Client: The target is an immunity repressor: MPVISGLTDALLVKSFHRGLTDKAIAEEFGISVQAVSKRRMKLGLVRKPISRKVNEGLAARWSIWAPKEGTGHHNAYSAKALKVWLRMRLGDATLSAEQKNLALQWEGRLRDRETVLCYDPNRSEGWYYRPRTERDGRLVIDWPGDLPFPSEEFKRALELPPA

The starting design is a 63-residue minibinder: NREVRRELRRMYARALAEGLDDDDAWDDVLYLLPDYSKATGYDIDYIADVAYEMKDEFYAARR

Folding the sequences together gives this model.
């Protein structure tokens, strides 16, 4: 009798399609994250990381996500907060409690101050906030009216949820 | 092994260049392994072991 996790290929397929992370599956079945990952890959169960989706989506708006020598703008507090917030909005189960708290605090400040996040590469700090206008709707970042969103999912993620 | 490590380092460096942090960059490398296996014919279990070894080495060096 095998002294094993009880993780069958069928259960792994089911768990993956339920959206469970490798970490969550590993914890439930008492095996390493690496073991879950390898089996998942062997079965062709792959999903683009939400962090990659966030970076790709934001690249449609601003070209700061590729590192630029000397700016530091991609590492500024506002850039990090926006990315973590978007990961939370897109359902990233890998966020820590600290990251979720950072995202919720940032969201709260945008709501309370009625501001949207903007970026100007010519500013020394790059990032700044401006008052929200009716044209912004519920968006948390300055998005030009003639710029298409990369997807409806991403557009909804950029919208401030109801209080 | 040497060729695989070189390619995985390139994947990692590319992820950093695209704005991912270290943790996200390693997640991106792992995400790319099935395509890399398919493109090269390398065994997925083998390249996954190499990737995790490199990831472990990376964090060990920075402790």

How does it sit?

Consultant: Its Glu18 and Asp28 form salt bridges with target Arg52, and its Asp24 with Arg87. Along its second helix, Tyr31 lies against the target's Arg47–Pro49 loop, while Leu30, Leu33 and Pro34 gather around target Met41. Its third helix faces target Gln34, Ser37, Lys38 and Lys42. Every structure and binding effect here is predicted, and none of these binders has been made or tested.

Client: With that as the template, what about Glu18→Gln, Tyr31→Asp and Ile44→Leu?

Consultant: Glu18 pairs with target Arg52, Tyr31 covers the target loop, and Ile44 touches target Met41 and Lys42. The mutant ranks far worse. No reliable pose emerges; losing a charge and a broad ring together may be too much.

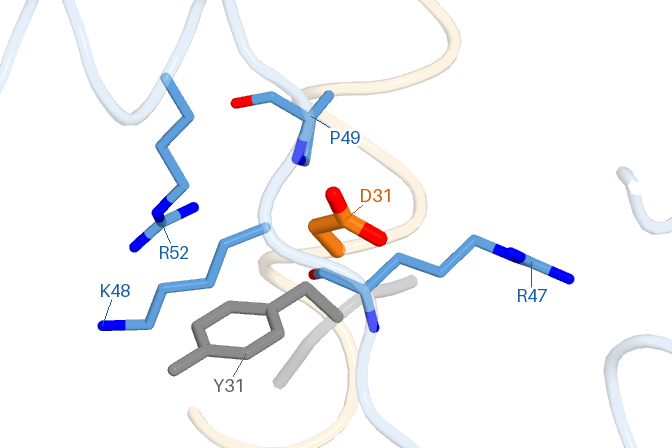
Tyr31→Asp, with the old side chain gray, the new one orange, and target Arg47, Lys48, Pro49 and Arg52 blue. These views use one predicted model apiece and draw its polar contacts as dashes; some don't hold up in repeat predictions, and the text doesn't count them.

Client: And Asp23→Glu, Asp24→Ala and Asp45→Glu?

Consultant: Asp23 has no steady partner, Asp24 meets target Ser51 and Arg87, and Asp45 pairs with target Lys42. The modelled interaction gets stronger, making this the template. Glu45 keeps its salt bridge, and binder Asp21 takes over Arg87, although Glu18 loses Arg52. Removing Asp24 may relieve crowding among the binder's acids, but no change is isolated.

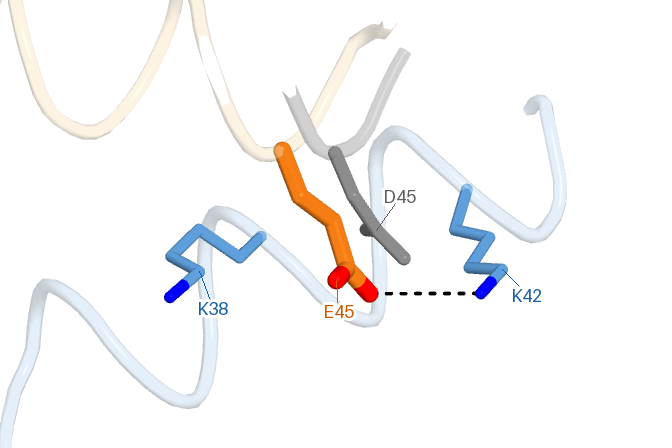
Asp45→Glu beside target Lys38 and Lys42.

Client: What about Asp28→Ser, Leu33→Arg and Tyr52→Val?

Consultant: Asp28 pairs with target Arg52, Leu33 touches target Met41, and binder Tyr52 hydrogen-bonds to target Ser37. Predicted affinity is far lower. The model finds no convincing placement, plausibly because three separate footholds change at once.

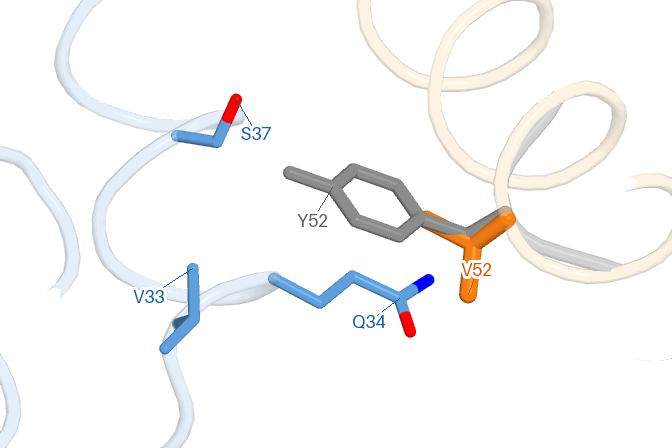
Tyr52→Val near target Val33, Gln34 and Ser37, with the mutant laid onto the earlier design's pose.

Client: How about Asp27→Gly, Glu45→Ala and Tyr52→Phe?

Consultant: Asp27 grazes target Pro49, Glu45 pairs with target Lys42, and Tyr52 bonds to target Ser37. The set is predicted to be neutral, so the template stays. That salt bridge and hydrogen bond both vanish, but Phe52 still lies against target Gln34 and Ser37 and adds Lys38. The ring may matter more than its hydroxyl.

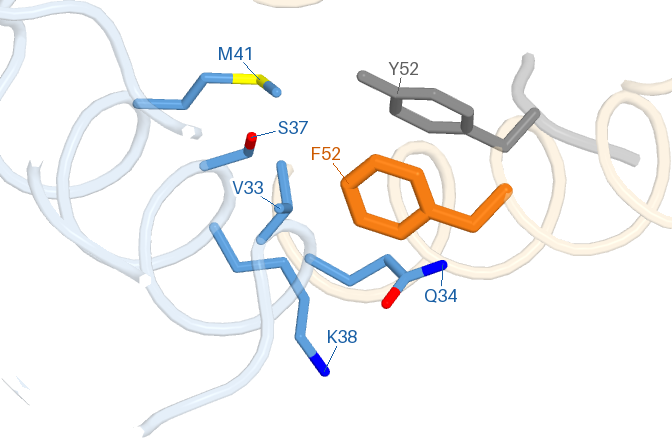
Tyr52→Phe with target Val33, Gln34, Ser37, Lys38 and Met41.

Client: What do Leu20→Phe and Asp27→Gln do?

Consultant: Leu20, in the loop after the first helix, contacts target Ser51 and Asn55; Asp27 only skims target Pro49. These changes are expected to help, and both enter the template. Phe20 also reaches target Arg52, Gln27 meets target Thr94, and binder Glu18 regains its salt bridge. An aromatic face can suit arginine's flat side, though either change could be responsible.

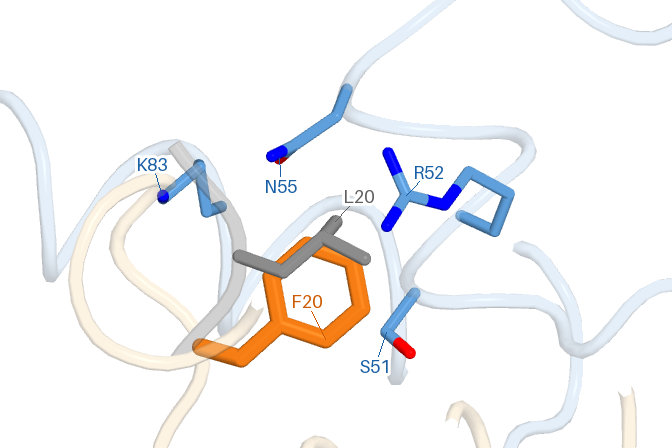
Leu20→Phe among target Ser51, Arg52, Asn55 and Lys83.

Client: And Phe20→Ile with Ala24→Phe?

Consultant: Phe20 spans target Ser51, Arg52 and Asn55, while Ala24 lightly touches Ser51 and Arg87. This mutant ranks worse. Ile20 loses Ser51, and Phe24 presses against Ser51 and Arg87. Binder Asp21 trades target Arg87 and Gln99 for Lys83, suggesting that the added bulk displaces it.

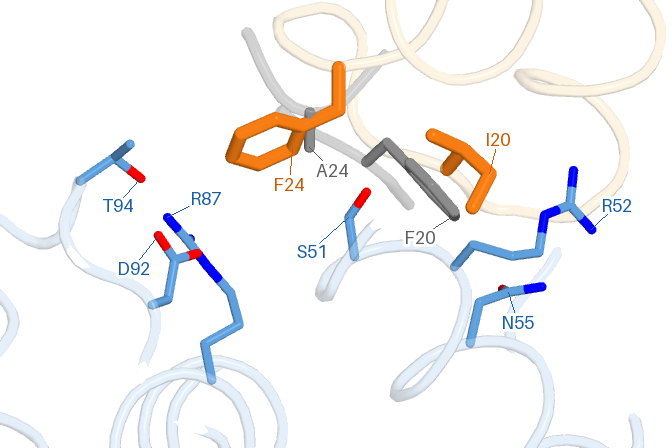
Phe20→Ile and Ala24→Phe near target Ser51, Arg52, Asn55 and Arg87.

Client: What about Asp35→Ala and Ala48→Val?

Consultant: Asp35 makes no lasting contact, and Ala48 just brushes target Lys38 and Met41. Predicted affinity is higher, and this becomes the template. Val48 settles against both residues, binder Tyr52 gains target Val33, and Ala35 stays off the interface. Valine probably fills a small gap, though removing the acid could contribute.

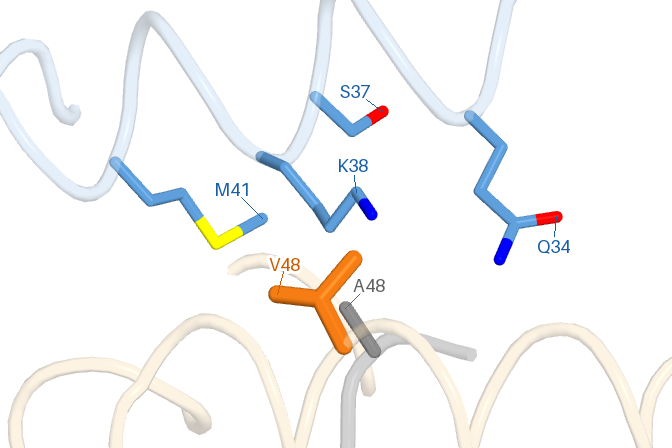
Ala48→Val with target Gln34, Ser37, Lys38 and Met41.

Client: How do Ala17→Tyr and Phe20→Gln fare?

Consultant: Ala17 touches target Pro67 and makes a backbone hydrogen bond with His74; Phe20 covers target Ser51, Arg52 and Asn55. The modelled interaction is about the same, and neither is kept. Tyr17 retains the His74 bond, while Gln20 bonds to Ser51's backbone, perhaps compensating for the lost ring.

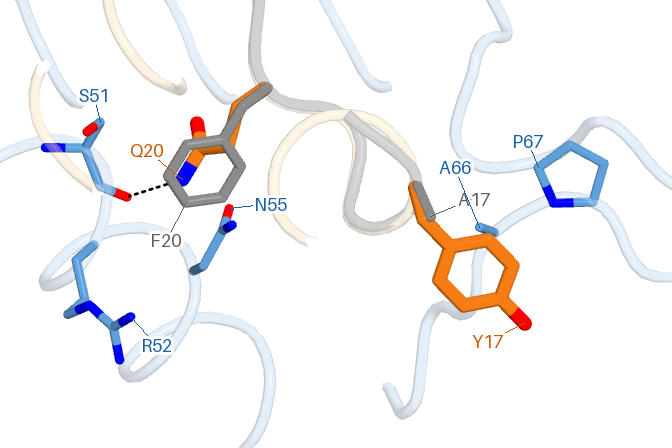
Phe20→Gln and Ala17→Tyr near target Ser51, Arg52, Asn55 and Pro67.

Client: And Ala17→Trp with Leu33→Tyr?

Consultant: Ala17 sits by target Pro67 and His74, and Leu33 by target Met41. The pair is predicted to be deleterious. Trp17 reaches target Trp65, but Tyr33 has no steady contact, and binder Glu18 loses target Arg52 and Asn55. The large rings may shift the binder away from existing partners.

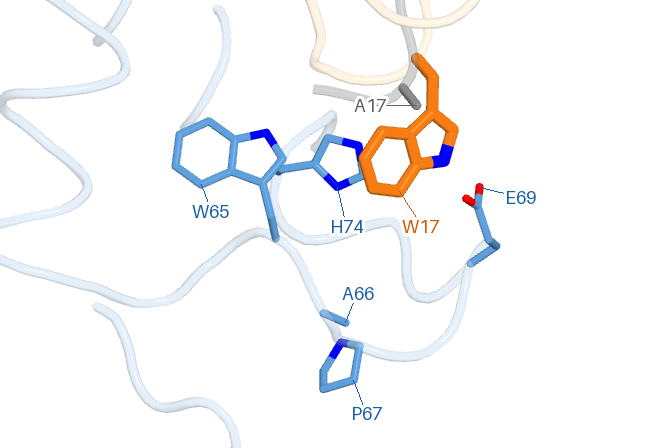
Ala17→Trp beside target Trp65, Pro67 and His74.

Client: What about Asp28→Trp, Tyr31→Glu and Val48→Gln?

Consultant: Asp28 pairs with target Arg52, Tyr31 covers target Val46 through Pro49, and Val48 meets target Lys38 and Met41. The modelled interaction gets much weaker. The binder docks differently, with Trp28 on target Ser37 and Met41, Glu31 paired with Arg40, and Gln48 bonded to Ser51 and Asn55. Those contacts apparently cannot replace the original fit.

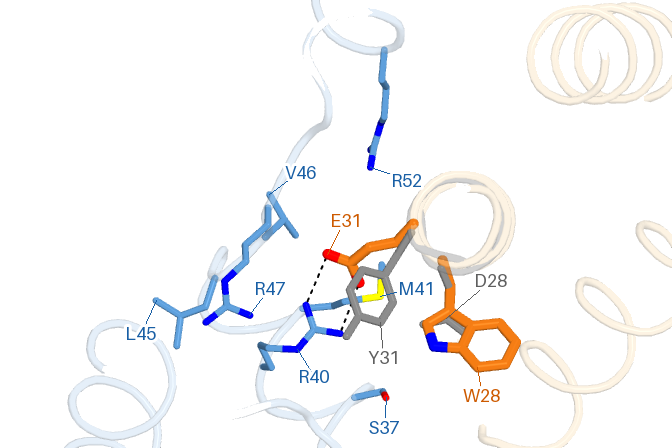
Tyr31→Glu and Asp28→Trp near target Ser37, Arg40, Met41 and Val46, with the old binder laid onto the new pose.

Client: How about Asp21→Asn, Asp28→Glu and Val48→Leu?

Consultant: Asp21 engages target Arg87 and Gln99, Asp28 target Arg52, and Val48 target Lys38 and Met41. Together the changes are expected to hurt. Asn21 keeps hydrogen bonds but forfeits the salt bridge, Glu28 still pairs with Arg52, and Leu48 adds target Ser37. Binder Glu18 also loses Arg52, so weaker charge pairing is one possible cause.

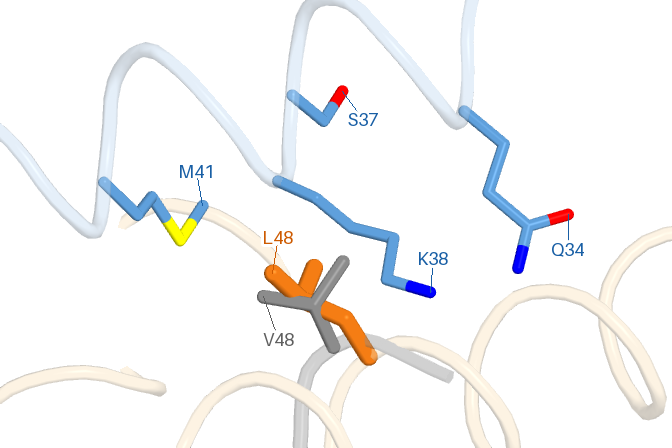
Val48→Leu with target Gln34, Ser37, Lys38 and Met41.

Client: And Ala17→Gly with Leu32→Arg?

Consultant: Ala17 contacts target Pro67 and His74, whereas Leu32 has no regular partner. Predicted affinity is essentially unchanged, so the template stands. Gly17 makes only glancing contacts, Arg32 brings a like charge near target Arg52, and binder Leu33 loses target Met41. The contacts don't explain why this is tolerated.

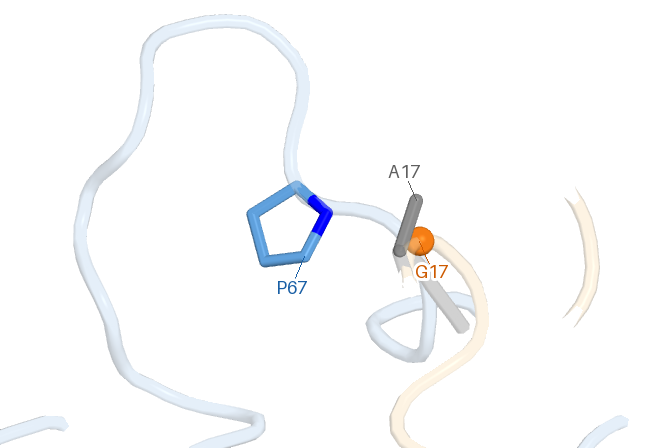
Ala17→Gly beside target Pro67.

Client: What about Glu18→Asn, Ala24→Leu and Tyr31→Met?

Consultant: Glu18 engages target Arg52, Asn55 and Lys83, Ala24 grazes target Ser51 and Arg87, and Tyr31 covers the target loop. The mutant ranks much worse. Asn18 loses its bonds, and Met31 touches only target Pro49 and Arg52. Leu24 leans on Arg87 while binder Asp21 loses it, as with Phe24. Crowding there and poorer loop coverage may both contribute.

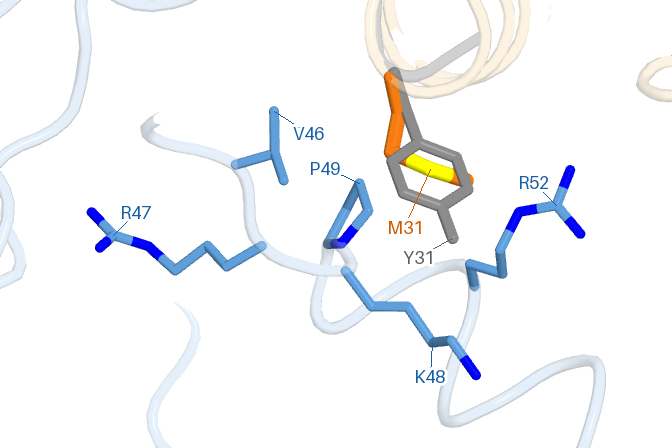
Tyr31→Met beside target Val46 through Pro49 and Arg52.

Client: And Glu18→Pro, Phe20→Asn and Ile44→Val?

Consultant: Glu18 pairs with target Arg52, Phe20 lies over target Ser51, Arg52 and Asn55, and Ile44 touches target Met41. This ranks about level with the template, which stays. Pro18 keeps a backbone bond with target Lys83, Asn20 bonds to Asn55, and Val44 retains Met41. Glu18's salt bridge therefore looks dispensable here.

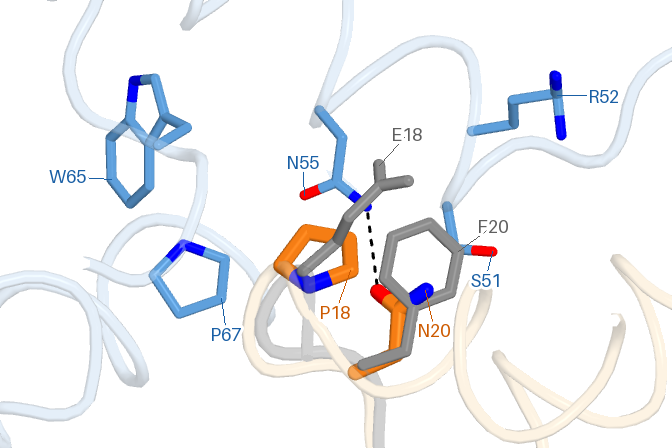
Glu18→Pro and Phe20→Asn near target Ser51, Arg52, Asn55 and Trp65.

Client: What do Tyr31→Phe and Glu45→His do?

Consultant: Tyr31 covers target Val46 through Pro49, and Glu45 touches target Lys38 and pairs with Lys42. They are predicted to be strongly deleterious. Phe31 keeps the same neighbors, His45 only rests against Lys42, and binder Pro34 and Ile44 lose target Met41. Since a mutant with Ala45 is tolerated, the lost acid alone is an unlikely explanation. Histidine's bulk or the missing hydroxyl could matter, but the contacts don't settle it.

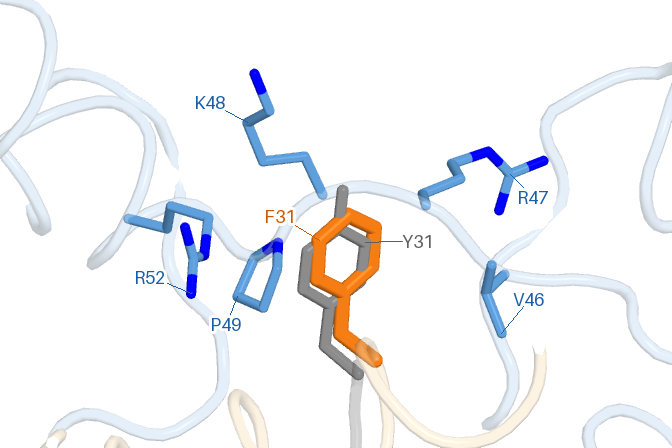
Tyr31→Phe beside target Val46 through Pro49 and Arg52.

Client: How about Leu33→Ser and Val48→Tyr?

Consultant: Both old residues touch target Met41, and Val48 also meets Lys38. Here predicted affinity falls sharply. Ser33 makes no steady contact, Tyr48 keeps only Met41, and binder Leu30 and Ile44 lose it. A shortened side chain beside an oversized one probably disrupts this nonpolar cluster.

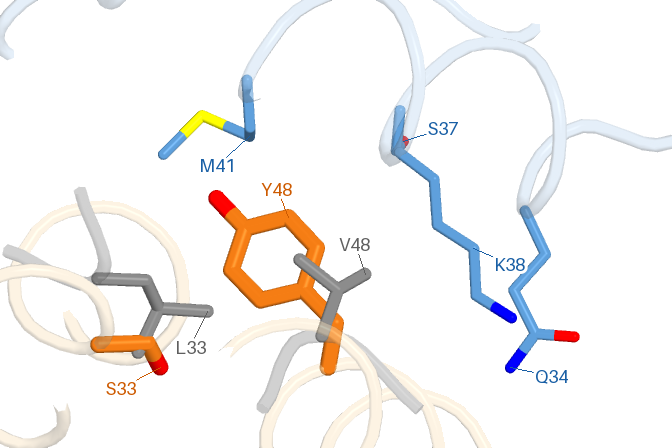
Val48→Tyr and Leu33→Ser near target Gln34, Ser37, Lys38 and Met41.

Client: Which design comes out best overall?

Consultant: The template carrying Leu20→Phe, Asp23→Glu, Asp24→Ala, Asp27→Gln, Asp35→Ala, Asp45→Glu and Ala48→Val. It ranks far better than the start, with a confidently predicted interface: NREVRRELRRMYARALAEGFDDEAAWQDVLYLLPAYSKATGYDIEYIVDVAYEMKDEFYAARR

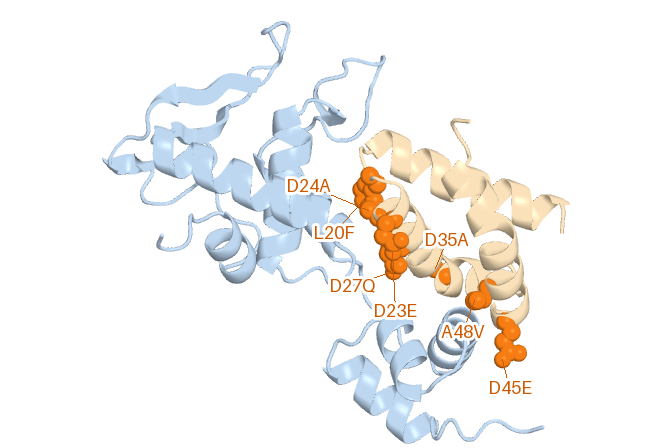
The final complex, with the target pale blue, the binder pale orange, and side chains that differ from the start as orange spheres.

Client: So what does this target want from a binder?

Consultant: The predictions favor a nonpolar cluster around target Met41, built from binder Leu30, Leu33, Pro34, Ile44 and a compact Val48. They favor Tyr31 across the target's Val46–Pro49 loop and an aromatic ring at binder position 52, beside target Gln34 and Ser37. Binder acids meet the target's positive charges: Asp21 with Arg87, Asp28 with Arg52, and Asp49 with Lys38. The acids at binder positions 18 and 45 seem more negotiable, and position 20 accepts phenylalanine or a hydrogen-bonding amide.

The predictions argue against bulk at binder position 24, anything larger than valine at 48, and replacing Tyr31 or Leu33. Because every mutant combines changes, these preferences remain inferences.